Nanobody edits against the sulfur carrier protein ThiS

The target was the sulfur carrier protein ThiS from Poribacteria bacterium.

Target sequence: MKIRLNGEETEVRLNLSVYELLIALELDPAQSGIAVAVDREVIPKTAWQATELRENSDVEIIRAVQGG

Starting nanobody, numbered sequentially along the chain: DVQLVESGGGLVQAGGSLRLSCAASGFTEGTLYDYWGRQAPGKGREWVSGIIVRNGSTAYASSVKGRFTISRDNAKNTLYLQMNNLKPEDTALYYCVKLVRRGGRPNLLAGLELYWGQGTQVTVSS

Every structure and every effect on binding here was a computational prediction rather than a measurement.

Predicted binding after the edit of Arg101 to Gln, in the binder's CDR3, was about the same. The arginine had made a hydrogen bond to the backbone of target Ala24 and a salt bridge with target Glu26, while glutamine kept no steady contact. The contacts did not explain why this loss cost so little. The starting design remained the parent.

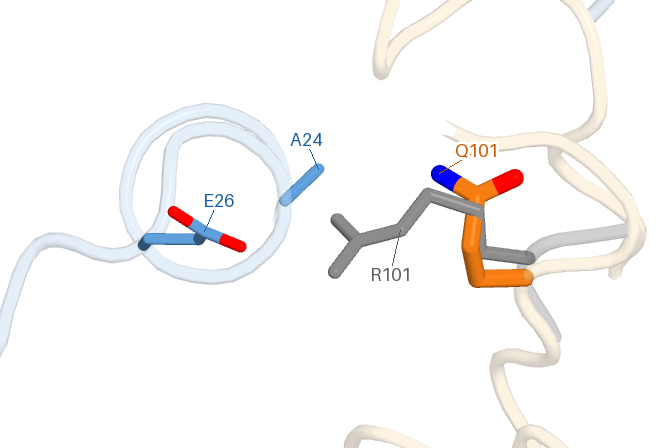
Arg101 to Gln near target Ala24 and Glu26, with the old side chain in gray, the new one in orange and the target's residues in blue. These views use one predicted model apiece and draw its polar contacts as dashes; some don't hold up in repeat predictions, and the text doesn't count them.

The binder was altered in CDR1 by Tyr33 to Leu, and its modelled grip on the target tightened. Tyrosine had rested against the target helix at Tyr19, Glu20 and Ile23, and leucine touched only Tyr19 and Ile23. The binder's Trp47 also reached target Tyr19, and its Leu112 reached target Leu16, so the smaller side chain may have let neighbors settle closer. This mutant became the parent.

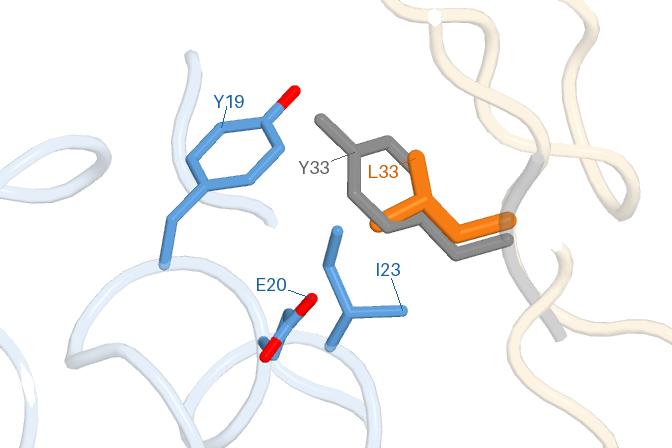
Tyr33 to Leu beside target Tyr19, Glu20 and Ile23.

The Ser57 to Glu mutant, in CDR2, was predicted to be better able to bind. Serine had only grazed target Ala30, and glutamate put a negative charge near target Asp28, which would normally be unfavorable. Farther away, the binder's Leu112 and Leu114 came against target Arg13 and its Leu109 against target Thr10, while Leu114 left target Leu14. The local contacts did not account for the gain. The edit was carried forward.

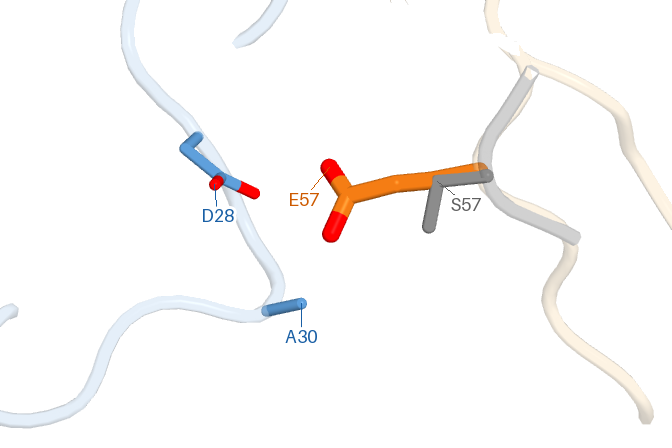
Ser57 to Glu near target Asp28 and Ala30.

Once Leu99 to Ile was introduced in CDR3, the computed interaction weakened sharply. Leucine had lain against target Glu20, and the mutant could not be placed on the target with confidence. Isoleucine is the same size but branches nearer the backbone, which may have fitted this spot poorly. The parent was kept.

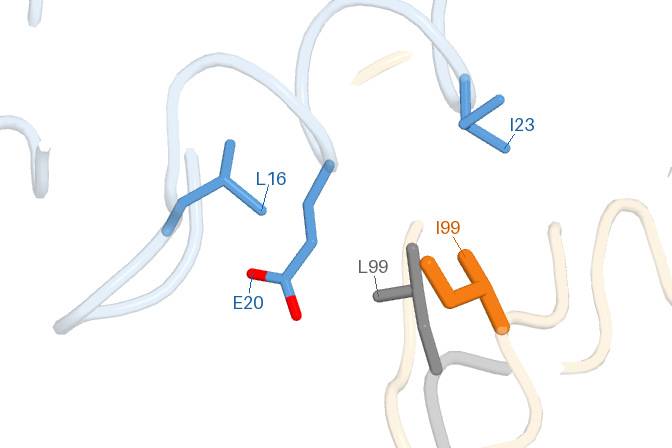
Leu99 to Ile near target Leu16, Glu20 and Ile23.

Binding after Tyr35 to Pro, in CDR1, was predicted to be far weaker. The tyrosine had formed a hydrogen bond with target Glu20, and no reliable arrangement of the complex emerged with proline. Proline cannot make that bond and also constrains the backbone, so the damage may have extended to the binder's own fold. The edit was dropped.

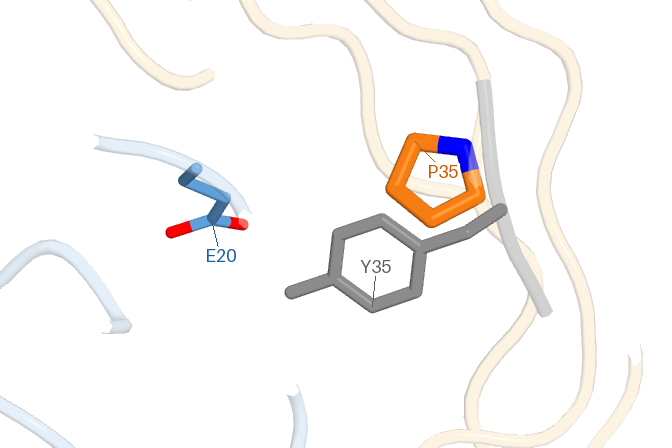
Tyr35 to Pro beside target Glu20.

Changing Leu114 to Tyr in CDR3 tightened the binder's predicted hold. Leucine had touched target Arg13, Asn15 and Glu20. Tyrosine lay against Arg13 and Glu20 and added a hydrogen bond to the latter, plausibly a better match for this polar patch. Elsewhere, the binder's Tyr35 lost its own bond to Glu20, while its Glu57 settled against target Ala30 and hydrogen bonded to that residue's backbone. This mutant became the parent.

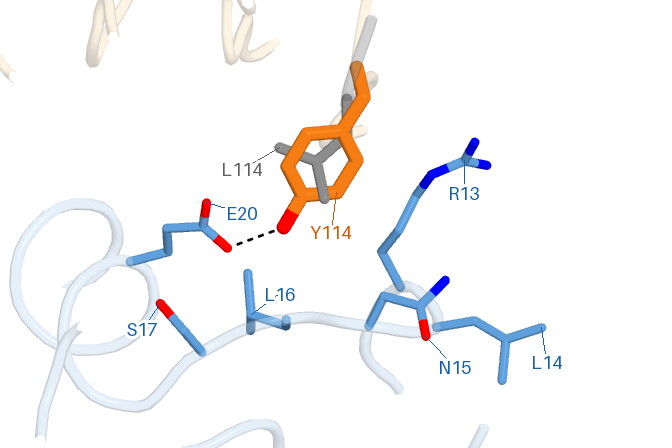
Leu114 to Tyr beside target residues Arg13 through Ser17 and Glu20.

The Leu99 to Ala mutant was expected to be much less able to bind. Leucine had leaned on target Glu20, and with alanine the position of the binder was uncertain. A lone methyl group probably left a gap against the target helix. The parent stayed in place.

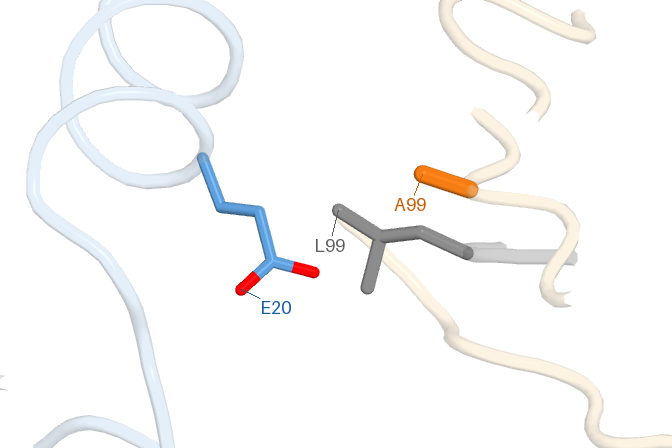
Leu99 to Ala beside target Glu20.

With Tyr114 to His introduced, the modelled interaction persisted almost unaltered. Like tyrosine, histidine sat against target Arg13 and Glu20 and hydrogen bonded to Glu20, and it also touched target Leu16. The smaller polar ring appeared to do much the same job. The parent kept its tyrosine.

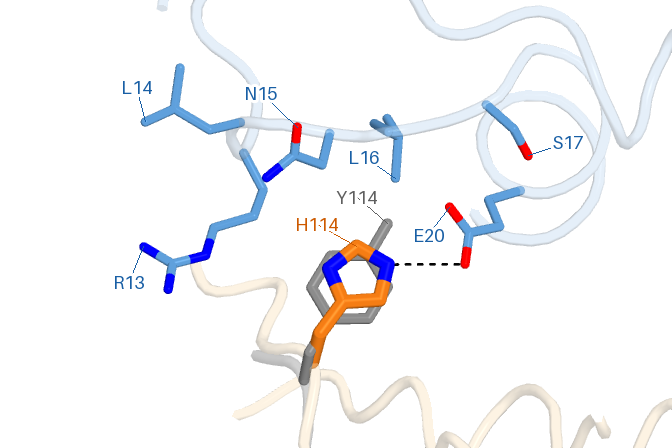
Tyr114 to His beside target residues Arg13 through Ser17 and Glu20.

Computed binding after Arg54 to Phe, in CDR2, was much weaker. Arginine had lain along target Glu26 and hydrogen bonded to its backbone, whereas phenylalanine could only rest against it. The binder's Glu57 also lost its bond to the backbone of target Ala30, though its Asn55 gained one to target Asp28. This acidic target loop probably suited a positively charged hydrogen bond donor better than a nonpolar ring. The edit was not kept.

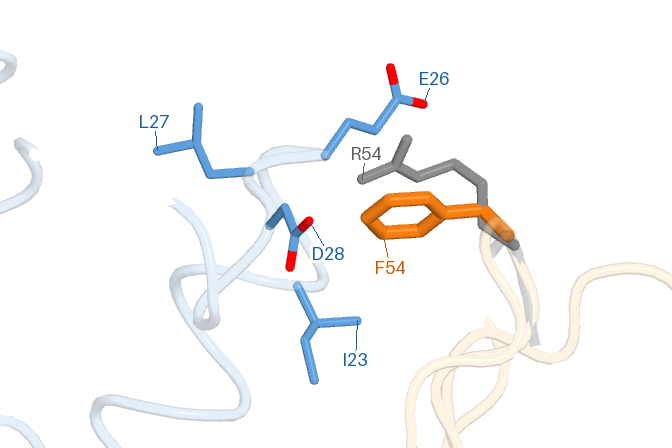
Arg54 to Phe near target Ile23, Glu26, Leu27 and Asp28.

The binder was altered by Leu99 to Phe, and its predicted grip grew firmer. Where leucine had met only target Glu20, phenylalanine spread across target Leu16, Glu20 and Ala24. Taken with isoleucine and alanine, this suggested that the position needed a hydrophobic side chain with enough reach to cover the helix face. This mutant became the parent.

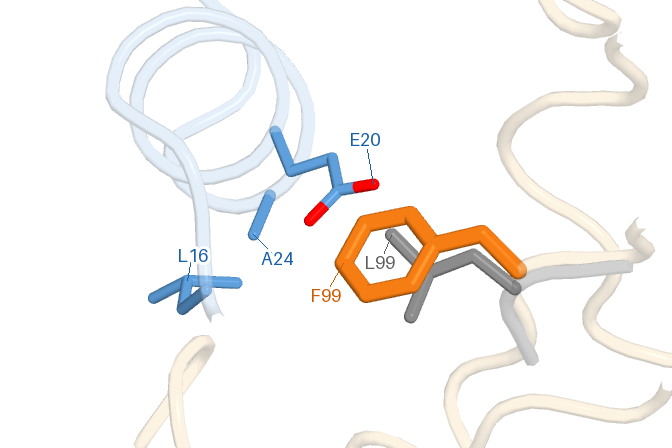
Leu99 to Phe beside target Leu16, Glu20 and Ala24.

The Arg101 to Asn mutant was predicted to be far less able to bind. The arginine's hydrogen bond to the backbone of target Ala24 disappeared, and asparagine found no lasting contact. Glutamine had given up the same bond at little cost, so that loss alone was not an explanation. The shorter side chain or the different parent may have mattered. Arg101 was retained.

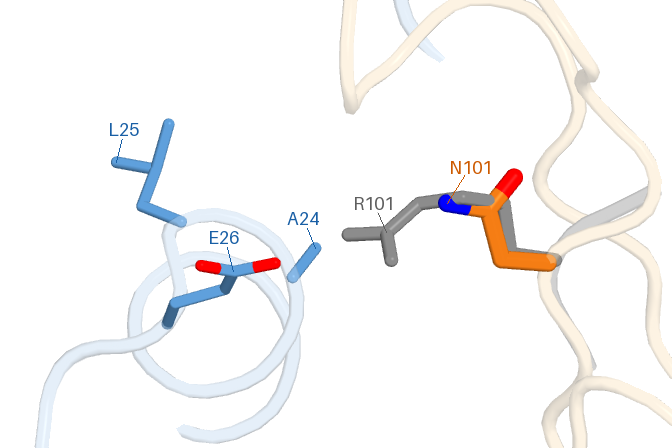
Arg101 to Asn near target Ala24, Leu25 and Glu26.

Once Tyr114 to Trp was introduced, the computed interaction stayed about as it was. Tryptophan preserved the packing against target Arg13 and Glu20 and the hydrogen bond to Glu20. It also touched target Asn15 and Leu16, but lacked the bond that tyrosine made to the Asn15 backbone in this parent. Target Arg13 exchanged its salt bridge with binder Glu113 for a hydrogen bond to the backbone of binder Leu112. Gains and losses seemed to cancel, and the parent was unchanged.

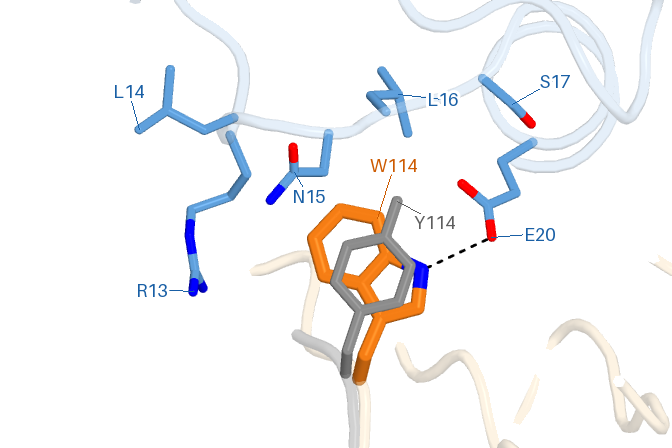
Tyr114 to Trp beside target residues Arg13 through Ser17 and Glu20.

Binding after Leu33 to Val was predicted to be weaker. Leucine had spanned target Tyr19 and Ile23, but valine reached only Ile23, and the salt bridge from binder Glu113 to target Arg13 was lost as well. Valine was probably too short for this stretch of helix. Leu33 stayed.

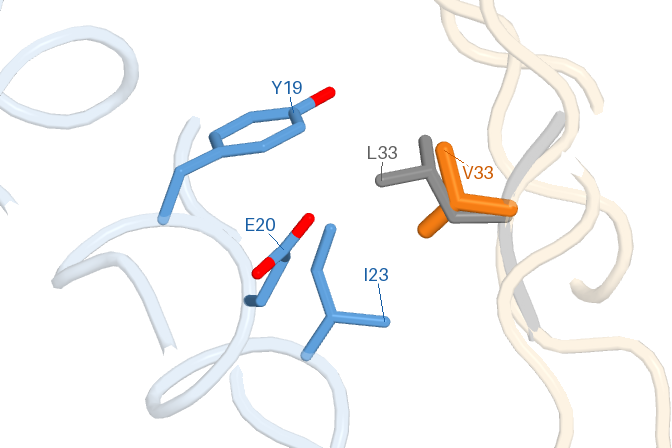
Leu33 to Val near target Tyr19, Glu20 and Ile23.

Editing Leu112 to Pro in CDR3 greatly loosened the modelled grip. Leucine had nestled against target Leu16 and Ala24, and the proline mutant gave no dependable bound structure. Proline likely both removed that hydrophobic packing and distorted the loop. The edit was discarded.

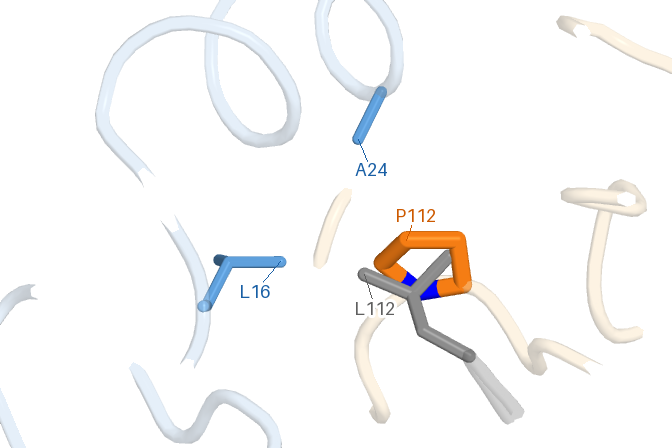
Leu112 to Pro beside target Leu16 and Ala24.

The Tyr114 to Glu mutant was expected to be about as able to bind as the parent. Glutamate gave up tyrosine's hydrogen bonds to target Asn15 and Glu20 and brought a like charge close to Glu20. It formed a salt bridge with target Arg13, however, while binder Glu113 lost its own. Binder Leu112 also met Arg13, and binder Glu57 came away from target Ala30. The new contacts may have offset the losses. The parent was kept.

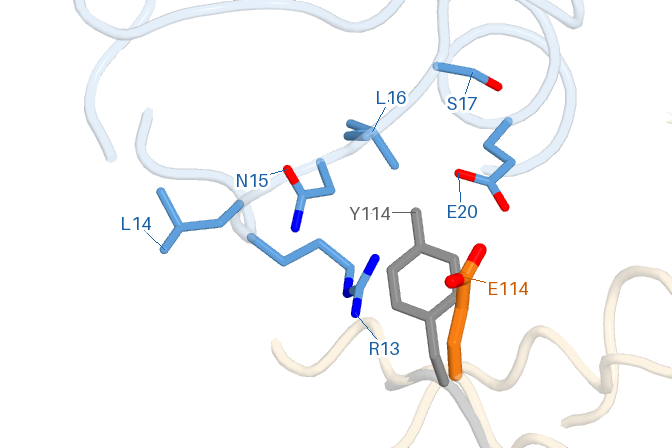
Tyr114 to Glu beside target residues Arg13 through Ser17 and Glu20.

When Leu33 to Tyr restored the starting residue, the predicted interaction weakened. Tyrosine added target Glu20 to leucine's contacts with target Tyr19 and Ile23, but binder Trp47 no longer reached Tyr19. This mirrored the earlier edit at this position and suggested that the larger ring hindered packing nearby. The parent kept its leucine.

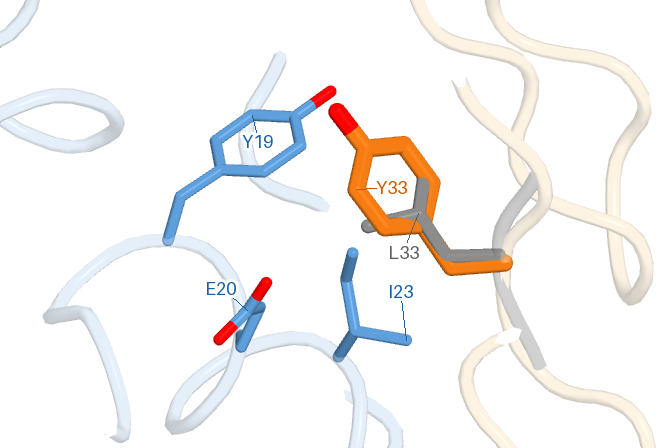
Leu33 to Tyr beside target Tyr19, Glu20 and Ile23.

The best design carried Tyr33 to Leu, Ser57 to Glu, Leu99 to Phe and Leu114 to Tyr. It was predicted to bind far better than the starting nanobody, with a confidently modelled interface.

Final sequence: DVQLVESGGGLVQAGGSLRLSCAASGFTEGTLLDYWGRQAPGKGREWVSGIIVRNGETAYASSVKGRFTISRDNAKNTLYLQMNNLKPEDTALYYCVKFVRRGGRPNLLAGLEYYWGQGTQVTVSS

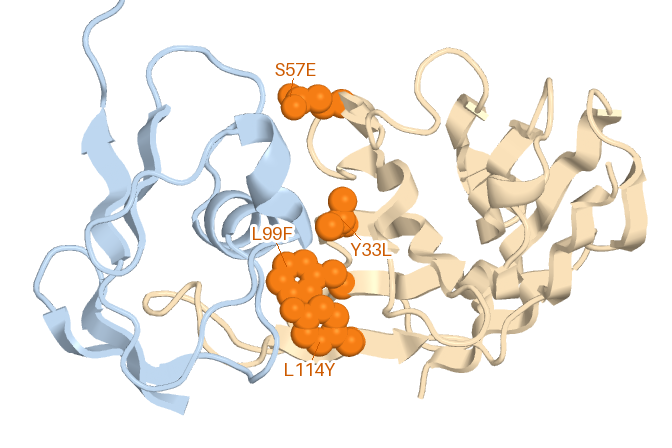
The whole final complex, with the target in pale blue, the binder in pale orange and the side chains that differ from the start as orange spheres.

Overall, the predictions favored well-fitted hydrophobic side chains on and around the target helix from Tyr19 to Leu25. Binder position 99 did best with phenylalanine, covering target Leu16, Glu20 and Ala24 alongside binder Leu112. Position 33 did best with leucine against target Tyr19 and Ile23, valine apparently being too short and tyrosine too bulky. The binder's Leu32, Trp47, Ile52, Leu108 and Leu109 added further packing but were never varied.

Around that core, the predictions favored polar partners. Position 114, facing target Arg13 and Glu20, did better with tyrosine than with leucine and accepted histidine, tryptophan or glutamate about equally. Binder Tyr35 hydrogen bonded to target Glu20, and binder Arg54 and Arg101 to the target backbone at Glu26 and Ala24, respectively. The unedited Arg105 and Glu113 of the binder formed salt bridges with target Glu26 and Arg13. Glutamate was favored over serine at position 57, for reasons that remained unclear. The edits to avoid, by these predictions, were proline at 35 or 112, isoleucine or alanine at 99, phenylalanine at 54 and asparagine at 101.